Nanobody mutations against an L-amino acid ligase domain

The target is an L-amino acid ligase C-terminal domain-containing protein from Chloroflexota: MILRHAIGEEVQSVERDTYAAGVMMIPIPSAGMLKAVKGVEEAEAVPLITGVEITAQLHHLLVPLPEGASYLGFIFARGDTPEAVEEAIRQAHSRLHFEIRREIPVLSMR

The starting nanobody, numbered sequentially along its chain, is: DVQLVESGGGLVQPGGSLRLSCAASESVLSGNSVAWYRQGPGEQRELVAVIQRKGVPVYADSVKGRFTISRDNAKNMVYLLMSNLRPEDTAVYYCNRLFRDPWGQGTQVTVSS

Predicted complex (target, then binder):
Amino acid sequence: MILRHAIGEEVQSVERDTYAAGVMMIPIPSAGMLKAVKGVEEAEAVPLITGVEITAQLHHLLVPLPEGASYLGFIFARGDTPEAVEEAIRQAHSRLHFEIRREIPVLSMR
Amino acid sequence: DVQLVESGGGLVQPGGSLRLSCAASESVLSGNSVAWYRQGPGEQRELVAVIQRKGVPVYADSVKGRFTISRDNAKNMVYLLMSNLRPEDTAVYYCNRLFRDPWGQGTQVTVSS
């Protein structure tokens, strides 16, 4: 993060602007069907958040790692320090709610 | 269906450099966050770097200071410049829109003396 500004650049005093950036890959907490995602606008409004991208598809089966191979989404942040970035991501994650239900037996509904 | 094509891999000695390219059959890269992942034999795909639509890049700790992700929205291309390569960087490298279908075939990077 911070070290990129120190790379052999012949820039006199303009390297004074450093930043930290981070990303969370949102883990799937339990198996089931994704029914709803709430709190995206609230998560995006958290200071330092640069994006919240939900990549899981509604009405698709979720399988947690390691058996699965996917995430619910991604939270991005940028700030002055790694600690501030991590805290912002944690706050944004806490605003998200994923409604996950047990698989509904389709064949048994005949 | 969208096709992702990774290129630029190859055999290189430790300390060498490669530039990977990511192209798509449609203009789907220049409006999206795009990441590079890598997968070694018997391993899960690991995030290497990501570039947000409007944000700054984020790098895995193992590649910070050595790899640079960039994009050219006019050409609908995303790149990964890899410098000071190490044997542990050996893997198949994939570009992807944040770990979701579709995936390309990847490009093999082998770092060996």
């Amino acid at each position: 993060m911070i070290l990129r500004h120190a790379i052999g650049e012949e820039v006199q005093s303009v390297e004074r602007d450093t930043y930290a950036a981070g990303v969370m890959m949102i883990p799937i907490p339990s198996a089931g069907m994704l029914k709803a995602v709430k709190g995206v606008e609230e998560a995006e409004a958290v200071p330092l958040i640069t994006g919240v991208e939900i990549t899981a598809q509604l009405h698709h089966l979720l399988v947690p790692l390691p058996e699965g191979a996917s995430y619910l989404g991604f939270i991005f942040a940028r700030g002055d320090t790694p600690e501030a970035v991590e805290e912002a991501i944690r706050q944004a994650h806490s605003r998200l709610h994923f409604e996950i239900r047990r698989e509904i037996p389709v064949l048994s509904m005949r | 269906d969208v096709q992702l094509v990774e290129s630029g891999g190859g055999l290189v000695q430790p300390g060498g450099s490669l530039r990977l390219s990511c192209a798509a059959s449609e203009s789907v890269l220049s409006g999206n966050s795009v990441a590079w992942y890598r997968q070694g034999p018997g391993e899960q795909r690991e995030l290497v770097a990501v570039i947000q639509r409007k944000g700054v890049p984020v790098y895995a700790d193992s590649v910070k200071g050595r790899f640079t992700i960039s994009r050219d929205n006019a050409k609908n291309m995303v790149y990964l410049l890899m410098s000071n390569l190490r044997p542990e960087d050996t893997a198949v490298y994939y570009c992807n829109r944040l770990f979701r279908d579709p995936w390309g075939q990847g490009t093999q990077v082998t770092v060996s003396s």

All structures and binding effects here are computed predictions, not measurements.

Q: The binder's S33, in CDR1, hydrogen-bonds to the target's E53. What does S33T do?

A: Predicted binding is about unchanged. Threonine keeps the hydrogen bond and adds contact with target F76, with a shift in pose. The retained hydroxyl probably explains the tolerance. The starting design remains the current lead.

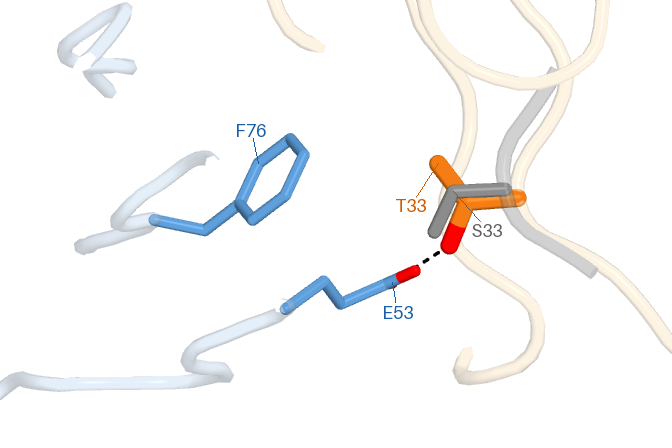
S33T beside target E53 and F76, with the old side chain gray, the new one orange and target residues blue. The close-ups each come from a single predicted structure, whose polar contacts are dashed; some don't hold up in repeat predictions, and the text doesn't count them.

Q: In CDR2, P57 grazes target Y19 and A21, while Y59 has no steady contact. How do P57W and Y59L fare together?

A: The modelled interface improves, and this becomes the current lead. W57 grazes the same residues and L59 makes no steady contact. The pose shifts, with binder F99 gaining target F74 and binder L98 losing target F76. That rearrangement may help, but neither mutation can be credited alone.

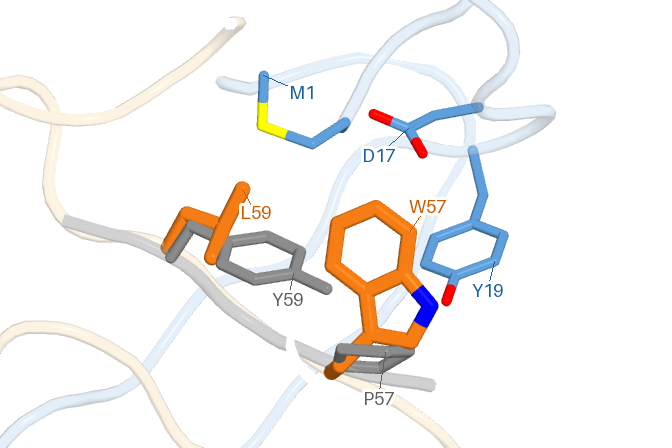
P57W and Y59L with target M1, D17 and Y19.

Q: Binder S33 still hydrogen-bonds to target E53. What follows from S33A?

A: The variant is less likely to bind, by the model. Alanine only brushes target E53 and F76, while binder L98 regains F76 and binder F99 loses target F74. Removing the hydroxyl that bonds to the glutamate is the likely cost.

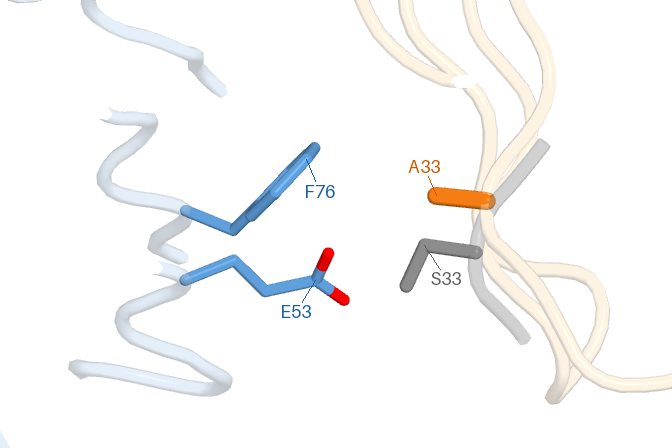
S33A with target E53 and F76.

Q: K54, in CDR2, lightly touches target T50. What happens with K54G?

A: This design is expected to be a stronger binder and takes over as the current lead. G54 has no steady target contact, so contacts do not explain the gain. Glycine may let the loop turn more easily.

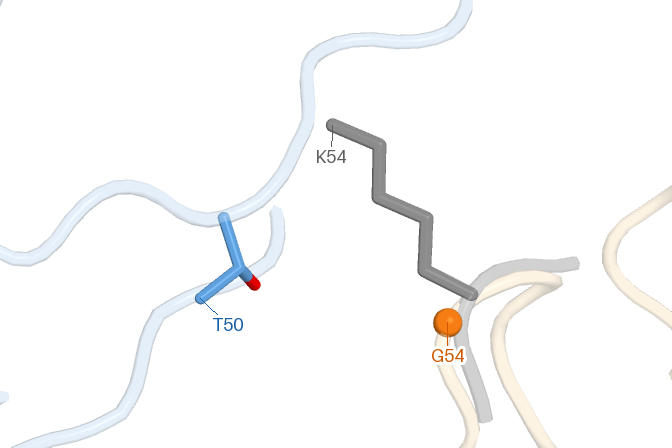
K54G near target T50.

Q: The binder's R53, also in CDR2, makes slight contact with the target's E53. What is the effect of R53K?

A: The mutation is predicted to be tolerated, with no clear gain, so the current lead stays. Lysine makes the same slight contact and keeps a positive charge near the glutamate, which may be all this position needs.

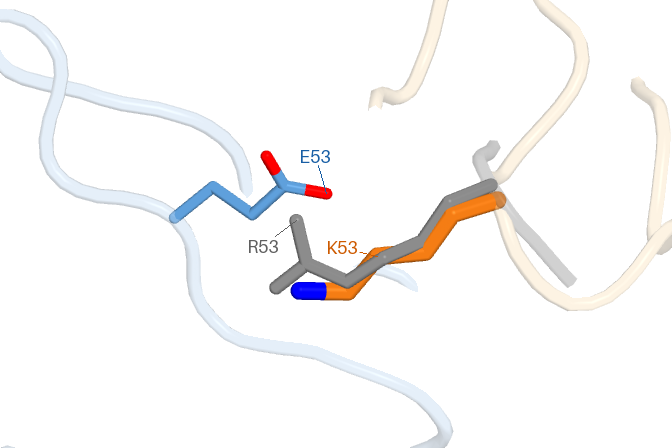
Binder mutation R53K with target E53.

Q: R100, in CDR3, rests against target T55. How does R100Y compare?

A: Predicted binding is reduced, and R100 is kept. Tyrosine also rests against T55, so the contacts offer no explanation. Arginine's charge or flexibility may suit this spot better than a rigid ring.

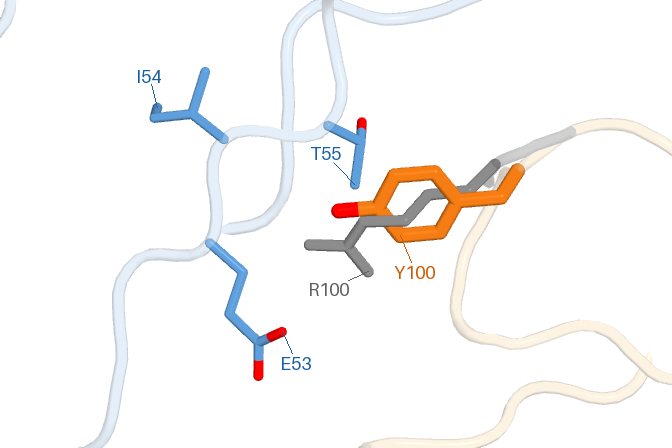
R100Y with target E53, I54 and T55.

Q: Neither G54 nor L59 in CDR2 steadily touches the target. What comes of G54W with L59F?

A: The modelled interface deteriorates, and the pair is dropped. W54 skims target T50, and F59 skims target L3, R4 and H5, while binder V50 loses its contact with target V23. The added bulk may disturb existing packing, though either mutation could be responsible.

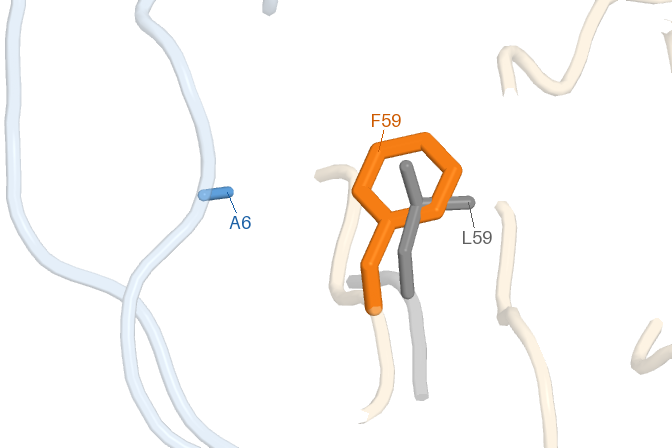
L59F with target A6.

Q: V50, in CDR2, lies against the target's strand residues V23 and F76. What does V50W do?

A: The mutation is predicted to be severely damaging, and V50 stays. No reliable binding pose emerges. Valine probably fills a snug hydrophobic space that cannot take tryptophan's double ring.

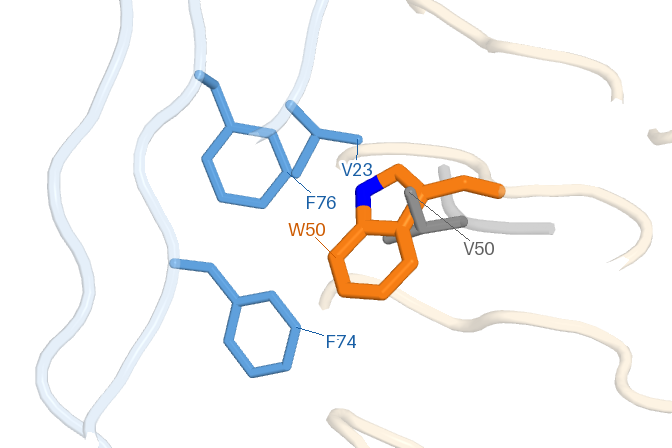
V50W with target V23, F74 and F76.

Q: In the current lead's CDR3, L98 contacts target E53, T55, F74 and F76, and R100 contacts T55. What about L98Y with R100N?

A: By the model, this variant is far less likely to bind, and it is set aside. Its position on the target is uncertain. Tyrosine may crowd leucine's place beside the phenylalanines, and asparagine may lack arginine's reach, but the effects cannot be separated.

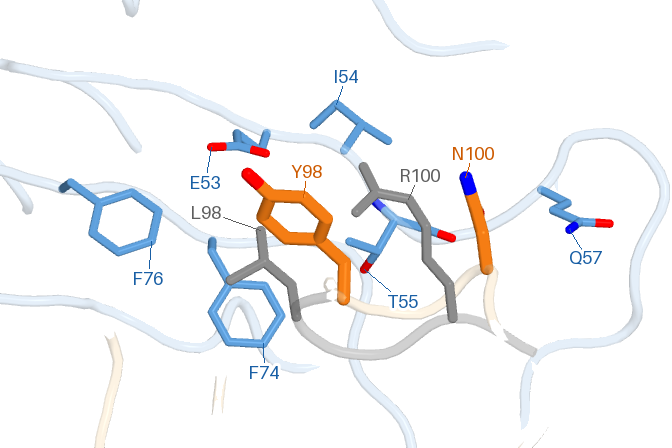
L98Y and R100N laid onto the earlier design's pose, with target E53, T55, F74 and F76.

Q: V58, in CDR2, lies along the target's A21, G22 and V23, while F99, in CDR3, meets target A69, S70, Y71 and F74. How do V58P and F99M fare?

A: Predicted binding falls sharply, leaving the current lead in place. The model cannot settle on a pose. Proline could distort the backbone beside the target strand, and methionine gives up an aromatic ring. Either or both may matter.

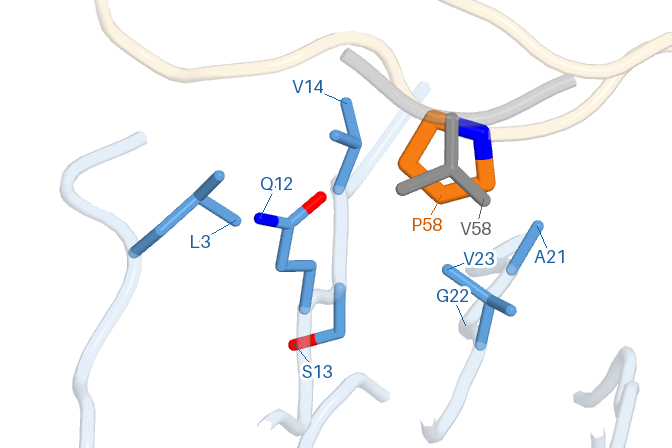
V58P with target A21, G22, V23 and nearby residues.

Q: With binder V58 against target A21, G22 and V23, what does V58F alone do?

A: A weaker binder is expected, so valine stays. F58 keeps those contacts and reaches target F76, but binder V50 loses target V23. The ring seems to gain its contact at a neighbor's expense.

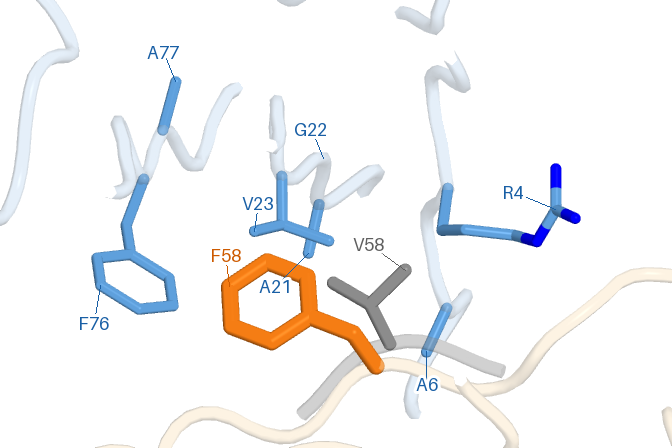
V58F with target A21, G22, V23 and F76.

Q: In CDR2, R53 brushes target E53 and G55 has no steady contact. What results from R53Y with G55M?

A: The modelled interface deteriorates badly, and neither mutation is kept. No dependable pose is found. The pair removes a positive charge and a glycine that may shape the loop, and this trial cannot divide the blame.

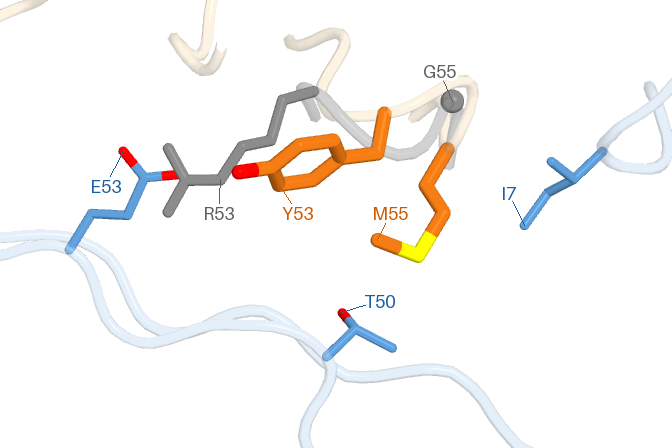
R53Y and G55M laid onto the earlier design's pose, with target I7, T50 and E53.

Q: Binder F99 sits against the target's A69, S70 and Y71 loop and strand residue F74. What happens with F99L?

A: Predicted binding is greatly reduced, so F99 remains. Leucine holds only F74. The pose shifts, binder L98 and R100 both lose target T55, and binder V58 picks up target Q12. Hydrophobicity alone appears insufficient, as phenylalanine's broad ring probably bridges loop and strand.

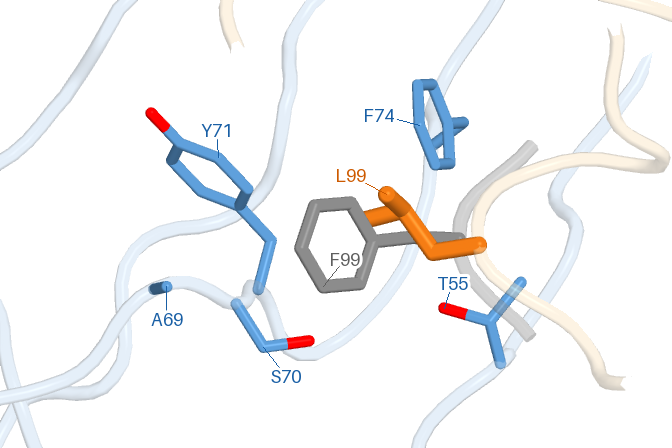
F99L with target T55, A69, S70, Y71 and F74.

Q: Binder L98 touches target E53, T55, F74 and F76, and binder F99 touches F74 and the A69 to Y71 loop. How do L98R and F99Y fare?

A: The pair is predicted to be highly damaging and is discarded. No convincing pose remains. Arginine may bury a charge beside aromatic rings, and tyrosine's hydroxyl may not fit, but neither is tested alone.

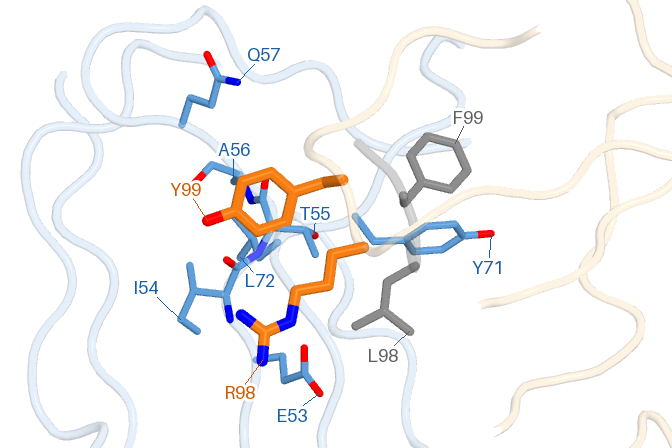
L98R and F99Y laid onto the earlier design's pose, with target E53, T55, Y71 and nearby residues.

Q: Binder R53 lightly touches target E53. What does R53Y do by itself?

A: The design is less likely to bind, by the model, and R53 is retained. Tyrosine makes no steady contact, although binder W57 gains target R16. Since lysine is tolerated, positive charge probably helps here. The loss is smaller than with G55M included, suggesting that G55M adds harm.

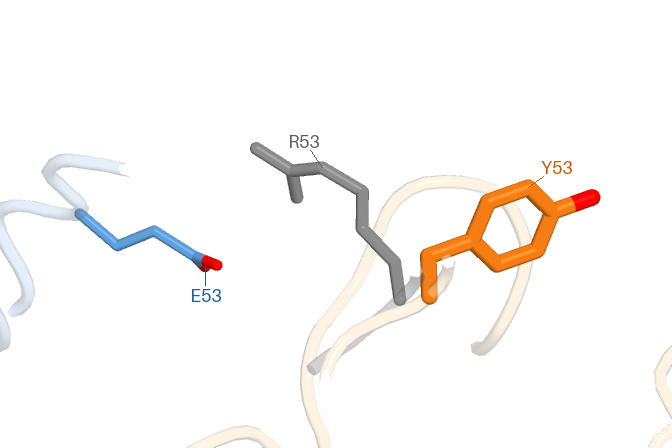
R53Y near target E53.

Q: Binder F99 covers target A69, S70, Y71 and F74, and binder R100 meets target T55. What follows from F99S with R100V?

A: A much weaker binder is expected, and the current lead stands. S99 only grazes S70, Y71 and F74, V100 has no steady contact, and binder L98 loses T55. The shorter side chains probably leave CDR3 poorly anchored.

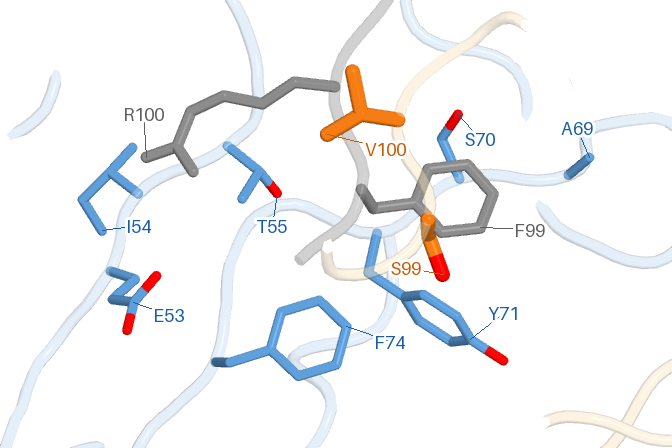
F99S and R100V with target T55, A69, S70, Y71 and F74.

Q: Binder L98 and F99 share target F74, with L98 also on E53, T55 and F76, and F99 on A69 to Y71. What is the effect of L98N with F99H?

A: The modelled interface deteriorates steeply, and the pair is not adopted. N98 just brushes T55, while H99 contacts T55 and F74 but leaves the loop. In the shifted pose, binder S33 and Q52 gain packing on target F76 and T50 respectively, and binder R100 trades T55 for target Q57. Polar side chains seem poorly matched to this aromatic patch.

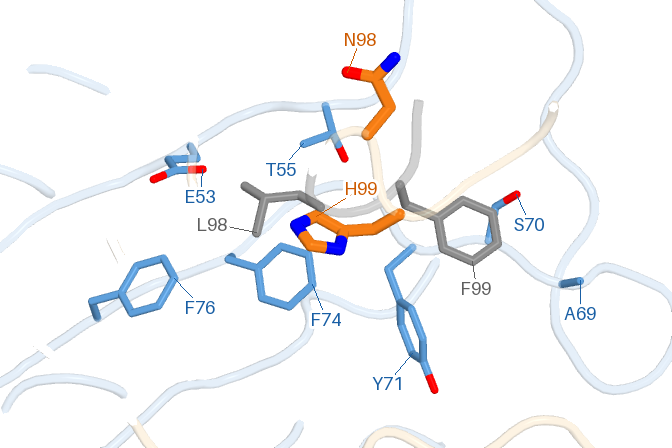
L98N and F99H with target T55, Y71, F74, F76 and nearby residues.

Q: Binder S33 hydrogen-bonds to target E53. What does S33T do in the current lead, which carries K54G, P57W and Y59L?

A: Predicted binding drops greatly, so serine stays. T33 contacts target F76 but loses the hydrogen bond. The pose shifts, binder V50 loses target V23, and binder R100 loses target T55. The same mutation is tolerated in the starting design, so room for its extra methyl group apparently depends on the surrounding residues.

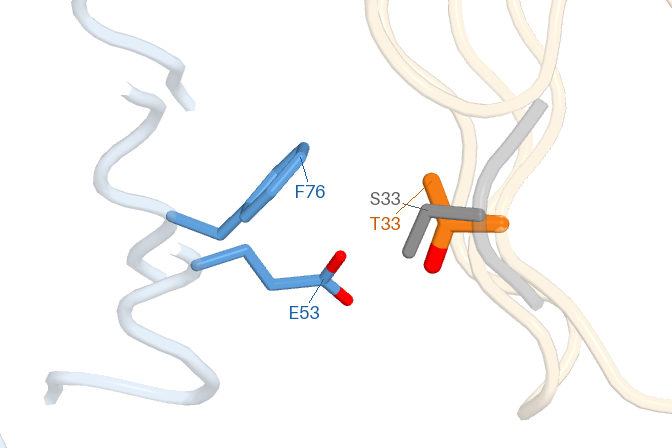
S33T with target E53 and F76.

The best design overall carries K54G, P57W and Y59L. It is predicted to bind far better than the start, with moderate confidence in its modelled interface: DVQLVESGGGLVQPGGSLRLSCAASESVLSGNSVAWYRQGPGEQRELVAVIQRGGVWVLADSVKGRFTISRDNAKNMVYLLMSNLRPEDTAVYYCNRLFRDPWGQGTQVTVSS

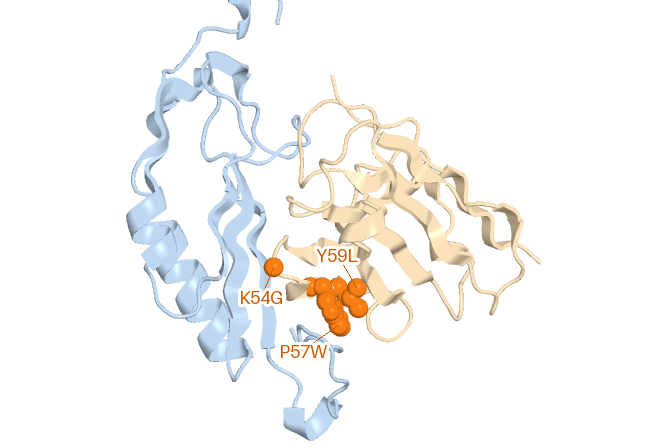
The whole final complex, with the target pale blue, the binder pale orange and side chains that differ from the start as orange spheres.

For this target, the predictions favor closely fitting hydrophobic side chains: compact valines at binder positions 50 and 58 against the target's A21 to V23 strand and F76, leucine at 98 beside target F74 and F76, and phenylalanine at 99 between F74 and the A69 to Y71 loop. Among polar residues, they favor serine at 33 to bond with target E53, a positive charge at 53, and arginine at 100 against target T55. Glycine is preferred at 54, and W57 with L59 is supported only as a pair. Binder Y37 and L47 on target M25, Q52 hydrogen-bonded to target T50, and V56 on target R78 complete the modelled interface but are untested.

The predictions argue against large rings at binder positions 50 and 58, losing the hydrogen bond at 33, and shrinking F99. Polar replacements at 98 and 99 also fare poorly, though they are tried only in combinations.